Interviewer: The target is an ArsR family transcriptional regulator from Candidatus Woesearchaeota archaeon: MLQTRRKEIMGILEKQEMTLKQLAEHFAITPKEISEDLKHISQTIKAGHKKLVQRWAVCNSCGFVFKERKRLSRPTKCPECRSEDISEQKFSIQ

The starting antibody Fv is: VH: QVQLQQSGTELKKPGASVKISCKATGYTFTDSVIEWIKQRPGHGLEWIGEITGDDIFENYNENFKGKATFTANTSSNTVYMQLSSLTSEDSAVYYCARWIDGGRLDYWGQGTLVTVSA VL: DIVMTQSQKFMSTSVGDRVSVTCKASQNINRQLAWYQEKPGQSPKTLIYSASSRASGVPDRFTGSASGTDFTLTITNVQSEDLAEYFCQQRAAQPLTFGGGTKLEIK

Modelled complex:
């Protein structure tokens, strides 16, 4: 059930920071499905005075910060300096 | 033309709250990140936190958790910051600023002066 | 929290001179540093991002450089309109902390 999965995601993110890939692998679903779940979770937790928090993906070579792209695949190369040294986006609830 | 228009000057008493608005014009707000910055005379600049225009993600400086709360109204392209339990230390100019890809601030609001006095 | 230190709080220079504003990070920030200019009565304006990249519309006489955790904003051929306070900010780790600022006076 989507509501049961979303509650499990909330429970995980309240305890630890996770990447989109880690969540998708944990639930055996696509990163797109996790992204949709995070949108709904954000709406739900505001009623409980909690917030969805994230660390943005960043190029470690030049500091380019990746805004969430139209494609949900993790960035592999910096568009500014072409480095592949990228720290992945991570999520938590606080 | 892209602009961030903030609400006007606020004069408040200790213990009150205040809600500052930051309205974006000239672009689609939902794809933006808005940062909030505090400036006290003689104390420089202090990062308060950030909110996405669709209000999915909010990040706060630990020093402002419980003090500042962000909200957004996506239909009006406006984000808000509420400051609670005001003290004289909250007297400052507050800026909103837009973040774009690459992590840079490209537009700053004009600032909102908040004065807290008995 | 990453501490950003601007050791020079006040600097004085003359039109046509070269001046350097410095900023030191308490740890490696991977060149994720911005410089801002705040002129009297105006909102801050972004000058430099990613340590050395100029923001749109910023004159070539403003340059940013980095060596390890030491960052420098250099202004050549200083103009009277460069009267401002200059702030650095690290953008590597939240909270995104600022330096204490350097006020530049033009004689």
């Amino acid at each position: 059930m989507l509501q049961t999965r979303r509650k499990e995601i909330m429970g995980i993110l309240e305890k630890q920071e996770m990447t989109l890939k880690q969540l998708a692998e944990h639930f055996a679903i696509t990163p797109k499905e996790i992204s949709e779940d995070l949108k709904h979770i954000s709406q739900t937790i505001k009623a409980g005075h909690k917030k969805l928090v994230q660390r943005w993906a960043v190029c470690n070579s030049c500091g380019f910060v990746f805004k969430e792209r139209k494609r949900l695949s993790r960035p592999t190369k910096c568009p500014e300096c072409r480095s592949e040294d990228i720290s992945e986006q991570k999520f938590s609830i606080q | 033309q892209v602009q961030l228009q903030q609400s006007g000057t606020e004069l408040k008493k200790p213990g009150a709250s205040v809600k500052i608005s930051c309205k974006a014009t000239g672009y689609t707000f939902t794809d933006s990140v808005i940062e909030w910055i505090k400036q006290r005379p003689g104390h420089g600049l202090e990062w308060i936190g950030e909110i996405t225009g669709d209000d999915i993600f909010e990040n706060y400086n630990e020093n402002f958790k419980g003090k500042a709360t962000f909200t957004a109204n996506t239909s009006s392209n406006t984000v808000y910051m509420q400051l609670s339990s005001l003290t004289s230390e909250d007297s400052a100019v507050y800026y909103c600023a837009r973040w774009i890809d690459g992590g840079r601030l490209d537009y700053w609001g004009q600032g909102t002066l908040v004065t807290v006095s008995a | 929290d990453i501490v950003m230190t601007q050791s020079q709080k006040f600097m004085s220079t003359s039109v046509g001179d070269r001046v350097s504003v410095t900023c030191k990070a308490s740890q490696n920030i991977n060149r994720q540093l911005a410089w801002y200019q705040e002129k009297p009565g105006q909102s801050p304006k972004t000058l430099i991002y990613s340590a050395s990249s100029r923001a749109s519309g910023v004159p070539d006489r403003f340059t940013g450089s980095a060596s390890g955790t030491d960052f420098t904003l250099t202004i050549t051929n200083v103009q009277s309109e460069d009267l401002a306070e200059y702030f650095c900010q690290q953008r590597a780790a939240q909270p995104l902390t600022f330096g204490g600022g350097t006020k530049l006076e033009i004689k």

Designer: All the structures and outcomes here come from computation, and none from experiment.

Interviewer: With each chain numbered sequentially, the first trial is heavy N59V/G102D. What happens?

Designer: The pair is predicted to weaken binding greatly. In the starting design, heavy Asn59 hydrogen-bonds to the backbone of target Gln54, and heavy Gly102 in CDR-H3 pairs backbone to backbone with target Val65. Valine has no polar side chain to make the first bond, and aspartate may crowd the second. The variant cannot be placed reliably on the target, so both are inferences. The starting design remains the incumbent, our best so far.

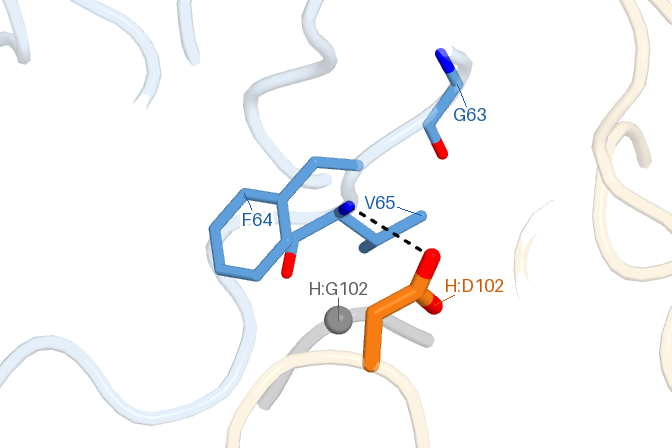
Heavy G102D beside target Gly63, Phe64 and Val65, with the old side chain gray, the new one orange and the target blue. Here and below, any dashes link polar atoms that lie close in one sampled model; the text follows the consensus of the predictions, so the two can differ.

Interviewer: What about heavy E50T/G102L?

Designer: It is expected to hurt badly. Heavy Glu50 in CDR-H2 hydrogen-bonds to target Trp56, and threonine is probably too short to do the same. Leucine adds bulk where the two backbones meet. No dependable complex emerges, and either mutation could be responsible.

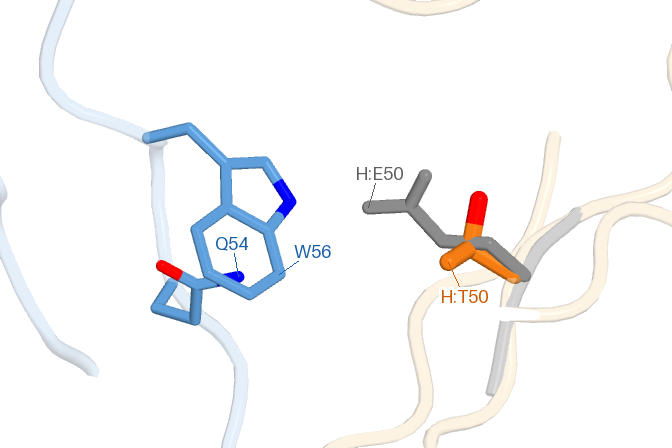
Heavy E50T, laid onto the incumbent's pose, near target Gln54 and Trp56.

Interviewer: And heavy G102Y with light S50D?

Designer: Together they are predicted to be very harmful. Tyrosine puts a large ring where glycine lets the loop approach target Val65. Light Ser50 in CDR-L2 only grazes target Cys62 and Gly63, and aspartate brings a charge there. Crowding or an ill-placed charge could explain the loss, but there is no trustworthy structure to decide between them.

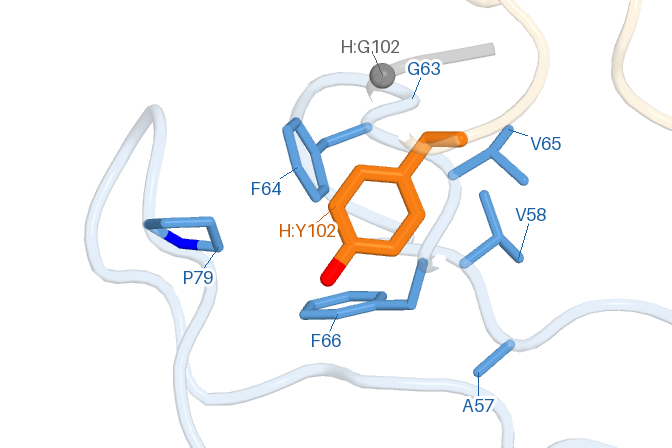
Heavy G102Y, laid onto the incumbent's pose, with target residues including Phe64, Val65 and Phe66.

Interviewer: How does heavy W99L/G103H fare?

Designer: Predicted binding weakens sharply. Both positions lie in CDR-H3, where heavy Trp99 rests against target Trp56 and Val65, and heavy Gly103 just brushes that valine. Leucine gives up a broad aromatic face, while histidine may restrict the loop's shape. The variant finds no clear placement, so its contacts are unknown.

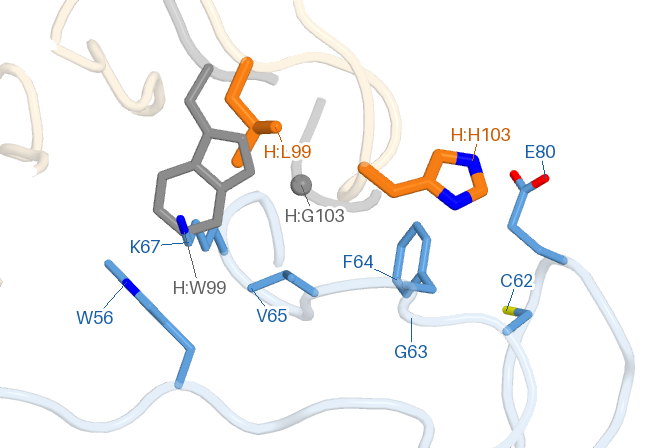
Heavy W99L/G103H with target residues including Trp56, Val65 and Lys67.

Interviewer: What does light N30F do?

Designer: It is predicted to be harmless, with no real gain. Light Asn30 in CDR-L1 lies against target Asn60, whereas phenylalanine covers target Ser61, Cys62 and Gly63. Light Gln32 also gains a hydrogen bond to the backbone of target Cys62. There appears to be room for a ring, but the new contacts bring no advantage and the incumbent stays.

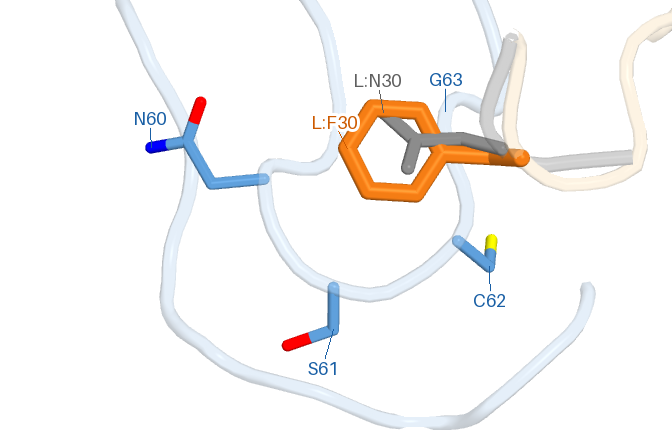
Light N30F along target Asn60 to Gly63, with the old binder laid onto the new pose.

Interviewer: And heavy D101E?

Designer: This one is expected neither to help nor to hurt. Heavy Asp101 in CDR-H3 touches target Phe64 and Lys67 and hydrogen-bonds to that lysine's backbone. Glutamate keeps the charge and the packing, loses the bond and reaches target Phe66. The exchange seems to come out even, and it is not kept.

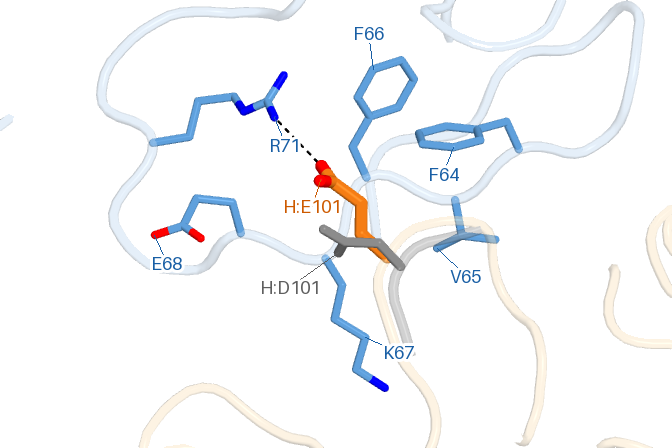
Heavy D101E with target residues including Phe64, Phe66 and Lys67.

Interviewer: What comes of heavy D55E/D101G?

Designer: The combination is predicted to be severely harmful. Heavy Asp55 in CDR-H2 meets target Lys46 through packing, a salt bridge and a hydrogen bond from its own backbone, and a longer acid could disturb that geometry. Glycine at heavy 101 removes the side chain lying on target Phe64 and Lys67 and may loosen the loop. With no reliable pose, the blame cannot be divided.

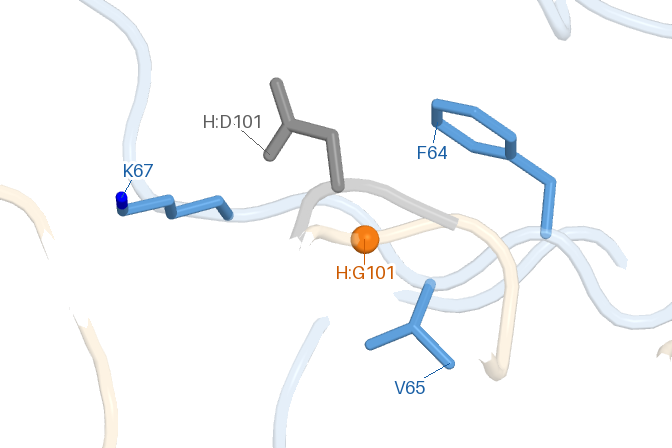
Heavy D101G, laid onto the incumbent's pose, near target Phe64, Val65 and Lys67.

Interviewer: What about light N30K/R31S?

Designer: It is predicted to strengthen binding and becomes the incumbent. Where light Asn30 only rested on target Asn60, lysine hydrogen-bonds to that residue's backbone and lies against target Cys62. Light Arg31 hardly reached target Ser61 and Cys62, but the small serine bonds to the cysteine's backbone. So does light Gln32, and light Ser50 gains a hydrogen bond to target Glu80.

There is a cost in CDR-H3: heavy Trp99 loses its packing with target Val65, and heavy Asp101 and Gly102 lose their bonds to the target backbone. The light chain's new polar network plausibly outweighs this, though neither mutation can take the credit alone.

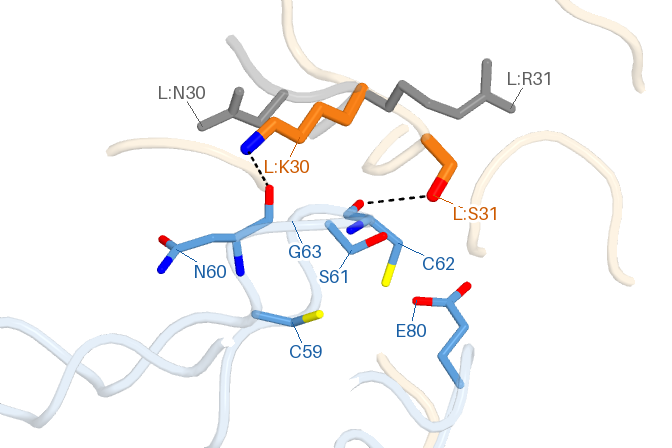
Light N30K/R31S beside target Cys59 to Gly63 and Glu80.

Interviewer: How does heavy D55N do on that background?

Designer: It is expected to help, and it is carried forward. The backbone at heavy 55 still bonds to target Lys46, while the side chain trades its salt bridge for a neutral hydrogen bond. The contacts alone don't explain the gain. One possibility is that an amide costs less than a carboxylate to pull out of water.

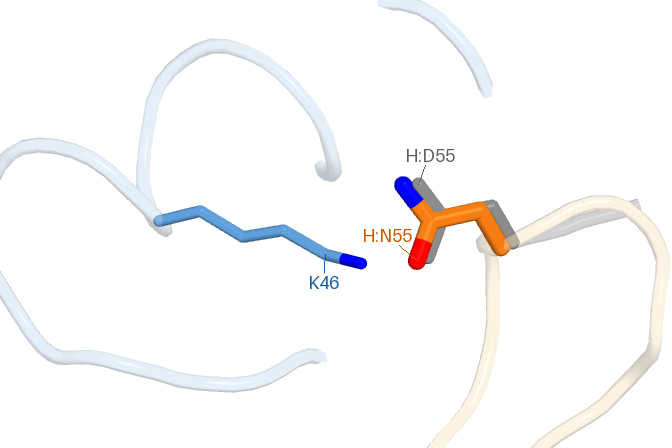
Heavy D55N next to target Lys46.

Interviewer: And light K30F/S31R?

Designer: That is predicted to weaken binding. Phenylalanine spreads over target Asn60 to Gly63 and arginine merely skims target Cys62, so both positions lose their hydrogen bonds to the target backbone. Elsewhere, heavy Glu35 loses a salt bridge with target Lys67, and heavy Glu50 its packing with target Trp56. Heavy Trp99 now touches target Lys67, and the like charge of light Arg91 is no longer close to it, but that apparently doesn't compensate. Light Lys30 and Ser31 stay.

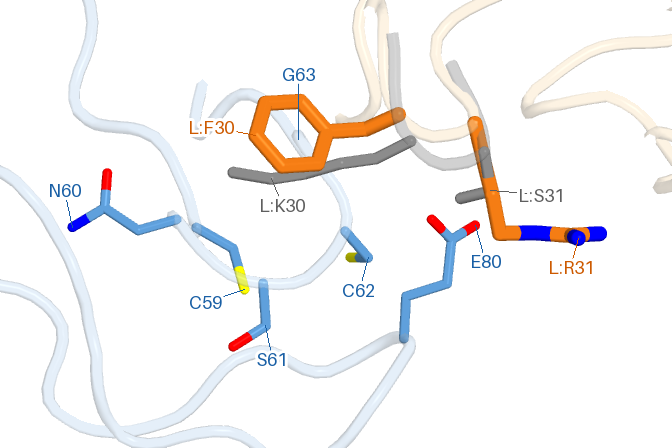
Light K30F/S31R beside target Cys59 to Gly63 and Glu80.

Interviewer: What happens with heavy D31H?

Designer: It is expected to hurt a great deal. Heavy Asp31 in CDR-H1 sits against target Lys70, and with histidine there is no convincing bound arrangement. Since this is a lone mutation, the position itself is sensitive. A small acid probably suits the neighbouring lysine better than a bulkier, mostly neutral ring.

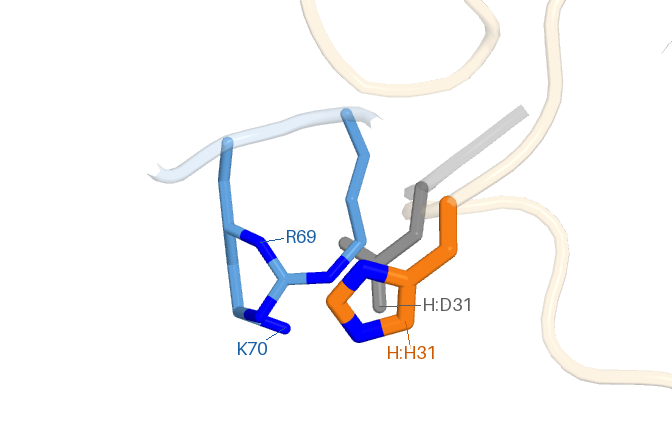
Heavy D31H, laid onto the incumbent's pose, near target Arg69 and Lys70.

Interviewer: And heavy N59V by itself?

Designer: Alone, it is predicted to be very harmful. The binder no longer settles into a credible pose, likely because valine cannot replace the amide's hydrogen bond to the backbone of target Gln54. Its branched shape may fit poorly too. This mutation could therefore account for the first trial's result without any help from heavy G102D.

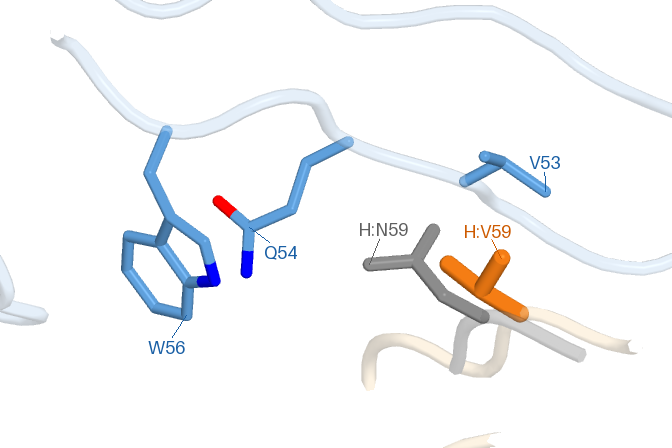
Heavy N59V beside target Val53, Gln54 and Trp56.

Interviewer: What does heavy I56V/D106S give?

Designer: The pair is predicted to be helpful, and both join the incumbent. Like isoleucine, valine at heavy 56 in CDR-H2 leans on target Lys39 and bonds through its backbone to target Ser42. Heavy 106 in CDR-H3 has no lasting contact with the target as either residue. The contacts leave this gain unexplained, and it could come from either mutation.

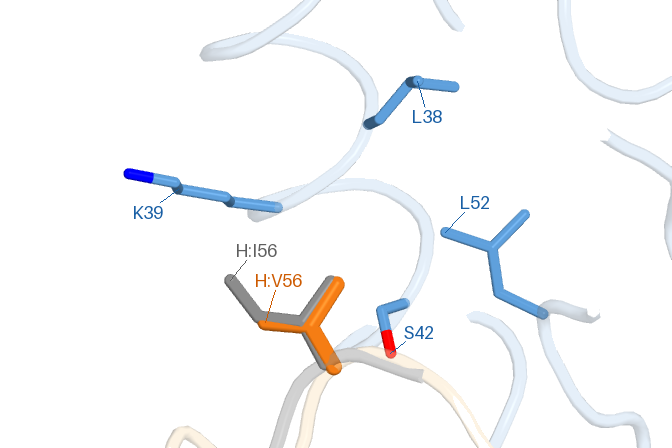
Heavy I56V among target Leu38, Lys39, Ser42 and Leu52.

Interviewer: How about heavy N55D with light A92Y?

Designer: They are expected to hurt, so neither is kept. Aspartate restores the salt bridge with target Lys46, and its backbone also bonds to target Gln43. Light Ala92 in CDR-L3 scarcely meets target Val65, while tyrosine rests on target Gly63. Heavy Asp31 even gains a salt bridge with target Lys70, and light Gln32 reaches target Phe64. Added contacts need not make a better design. The result fits the earlier preference for heavy Asn55, although the tyrosine may contribute.

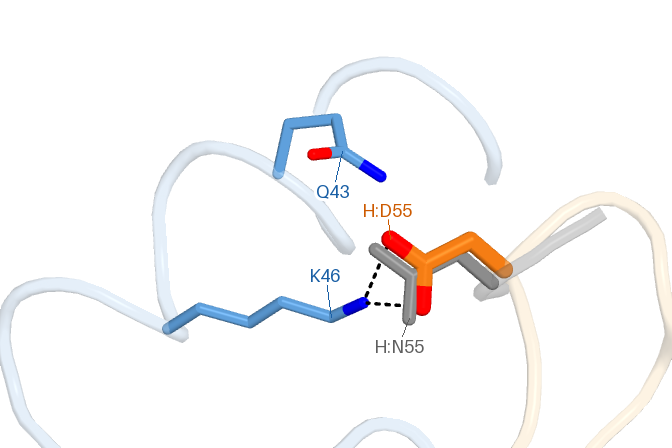
Heavy N55D near target Gln43 and Lys46.

Interviewer: And heavy D31N with light K30Y?

Designer: This is predicted to weaken binding markedly, and the antibody adopts a different pose. Heavy 31 leaves target Lys70 to lie on target Phe64 and hydrogen-bond with target Val65 and Lys67. Light 30 leaves the target's Asn60 loop for target Gln16, Met18 and His26. Altering two separate footholds at once may undo the original arrangement, and the new contacts reflect that wholesale move.

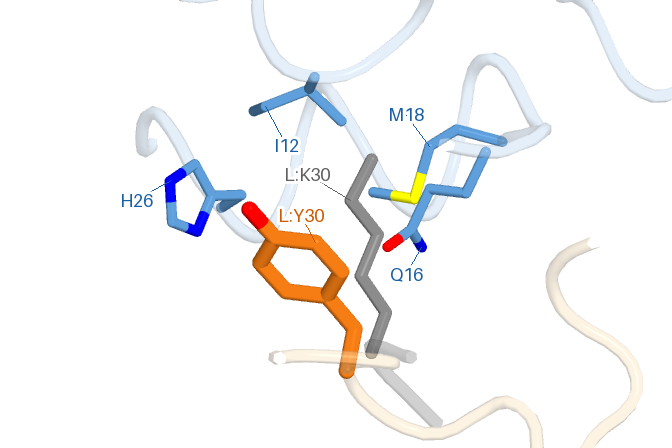
Light K30Y near target Ile12, Gln16, Met18 and His26, with the old binder laid onto the new pose.

Interviewer: Which design comes out best overall?

Designer: The one carrying heavy D55N/I56V/D106S and light N30K/R31S, which is predicted to bind far better than the start, in a confidently modelled complex. Its sequence is: VH: QVQLQQSGTELKKPGASVKISCKATGYTFTDSVIEWIKQRPGHGLEWIGEITGDNVFENYNENFKGKATFTANTSSNTVYMQLSSLTSEDSAVYYCARWIDGGRLSYWGQGTLVTVSA VL: DIVMTQSQKFMSTSVGDRVSVTCKASQNIKSQLAWYQEKPGQSPKTLIYSASSRASGVPDRFTGSASGTDFTLTITNVQSEDLAEYFCQQRAAQPLTFGGGTKLEIK

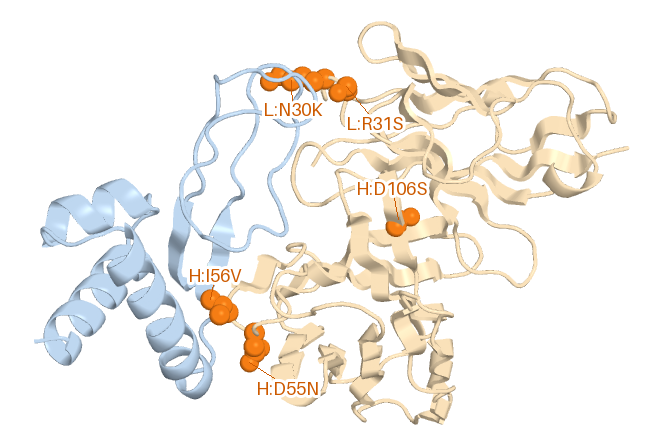
The whole final complex, with the target pale blue, the binder pale orange and the side chains that differ from the start as orange spheres.

Interviewer: So what does this target want from a binder?

Designer: The predictions favor CDR-H2 lying along the target's strand. Heavy Asn59 supplies an amide for the backbone of target Gln54, and heavy Glu58 pairs backbones with target Leu52. Heavy Phe57 lays its ring against target Leu52, Gln54, Leu72 and Phe91, while heavy Val33 and Glu50 hold target Trp56. At the target's helix, a neutral amide at heavy 55 is preferred to aspartate, and valine suffices at heavy 56.

Along the target's charged loop, they favor a small acid at heavy 31 beside target Lys70. Heavy Glu35 and Glu50 pair with target Lys67, and heavy Arg98 with target Glu68, though no trial isolates those pairings. In CDR-L1, they favor Lys30 and Ser31 together, bonding to the backbone of target Asn60 and Cys62.

The clearest things to avoid are valine at heavy 59 and histidine at heavy 31. Larger residues at heavy Gly102 or Gly103, and smaller ones at heavy Glu50, Trp99 or Asp101, also look unfavorable in the predictions, but that evidence comes only from paired mutations.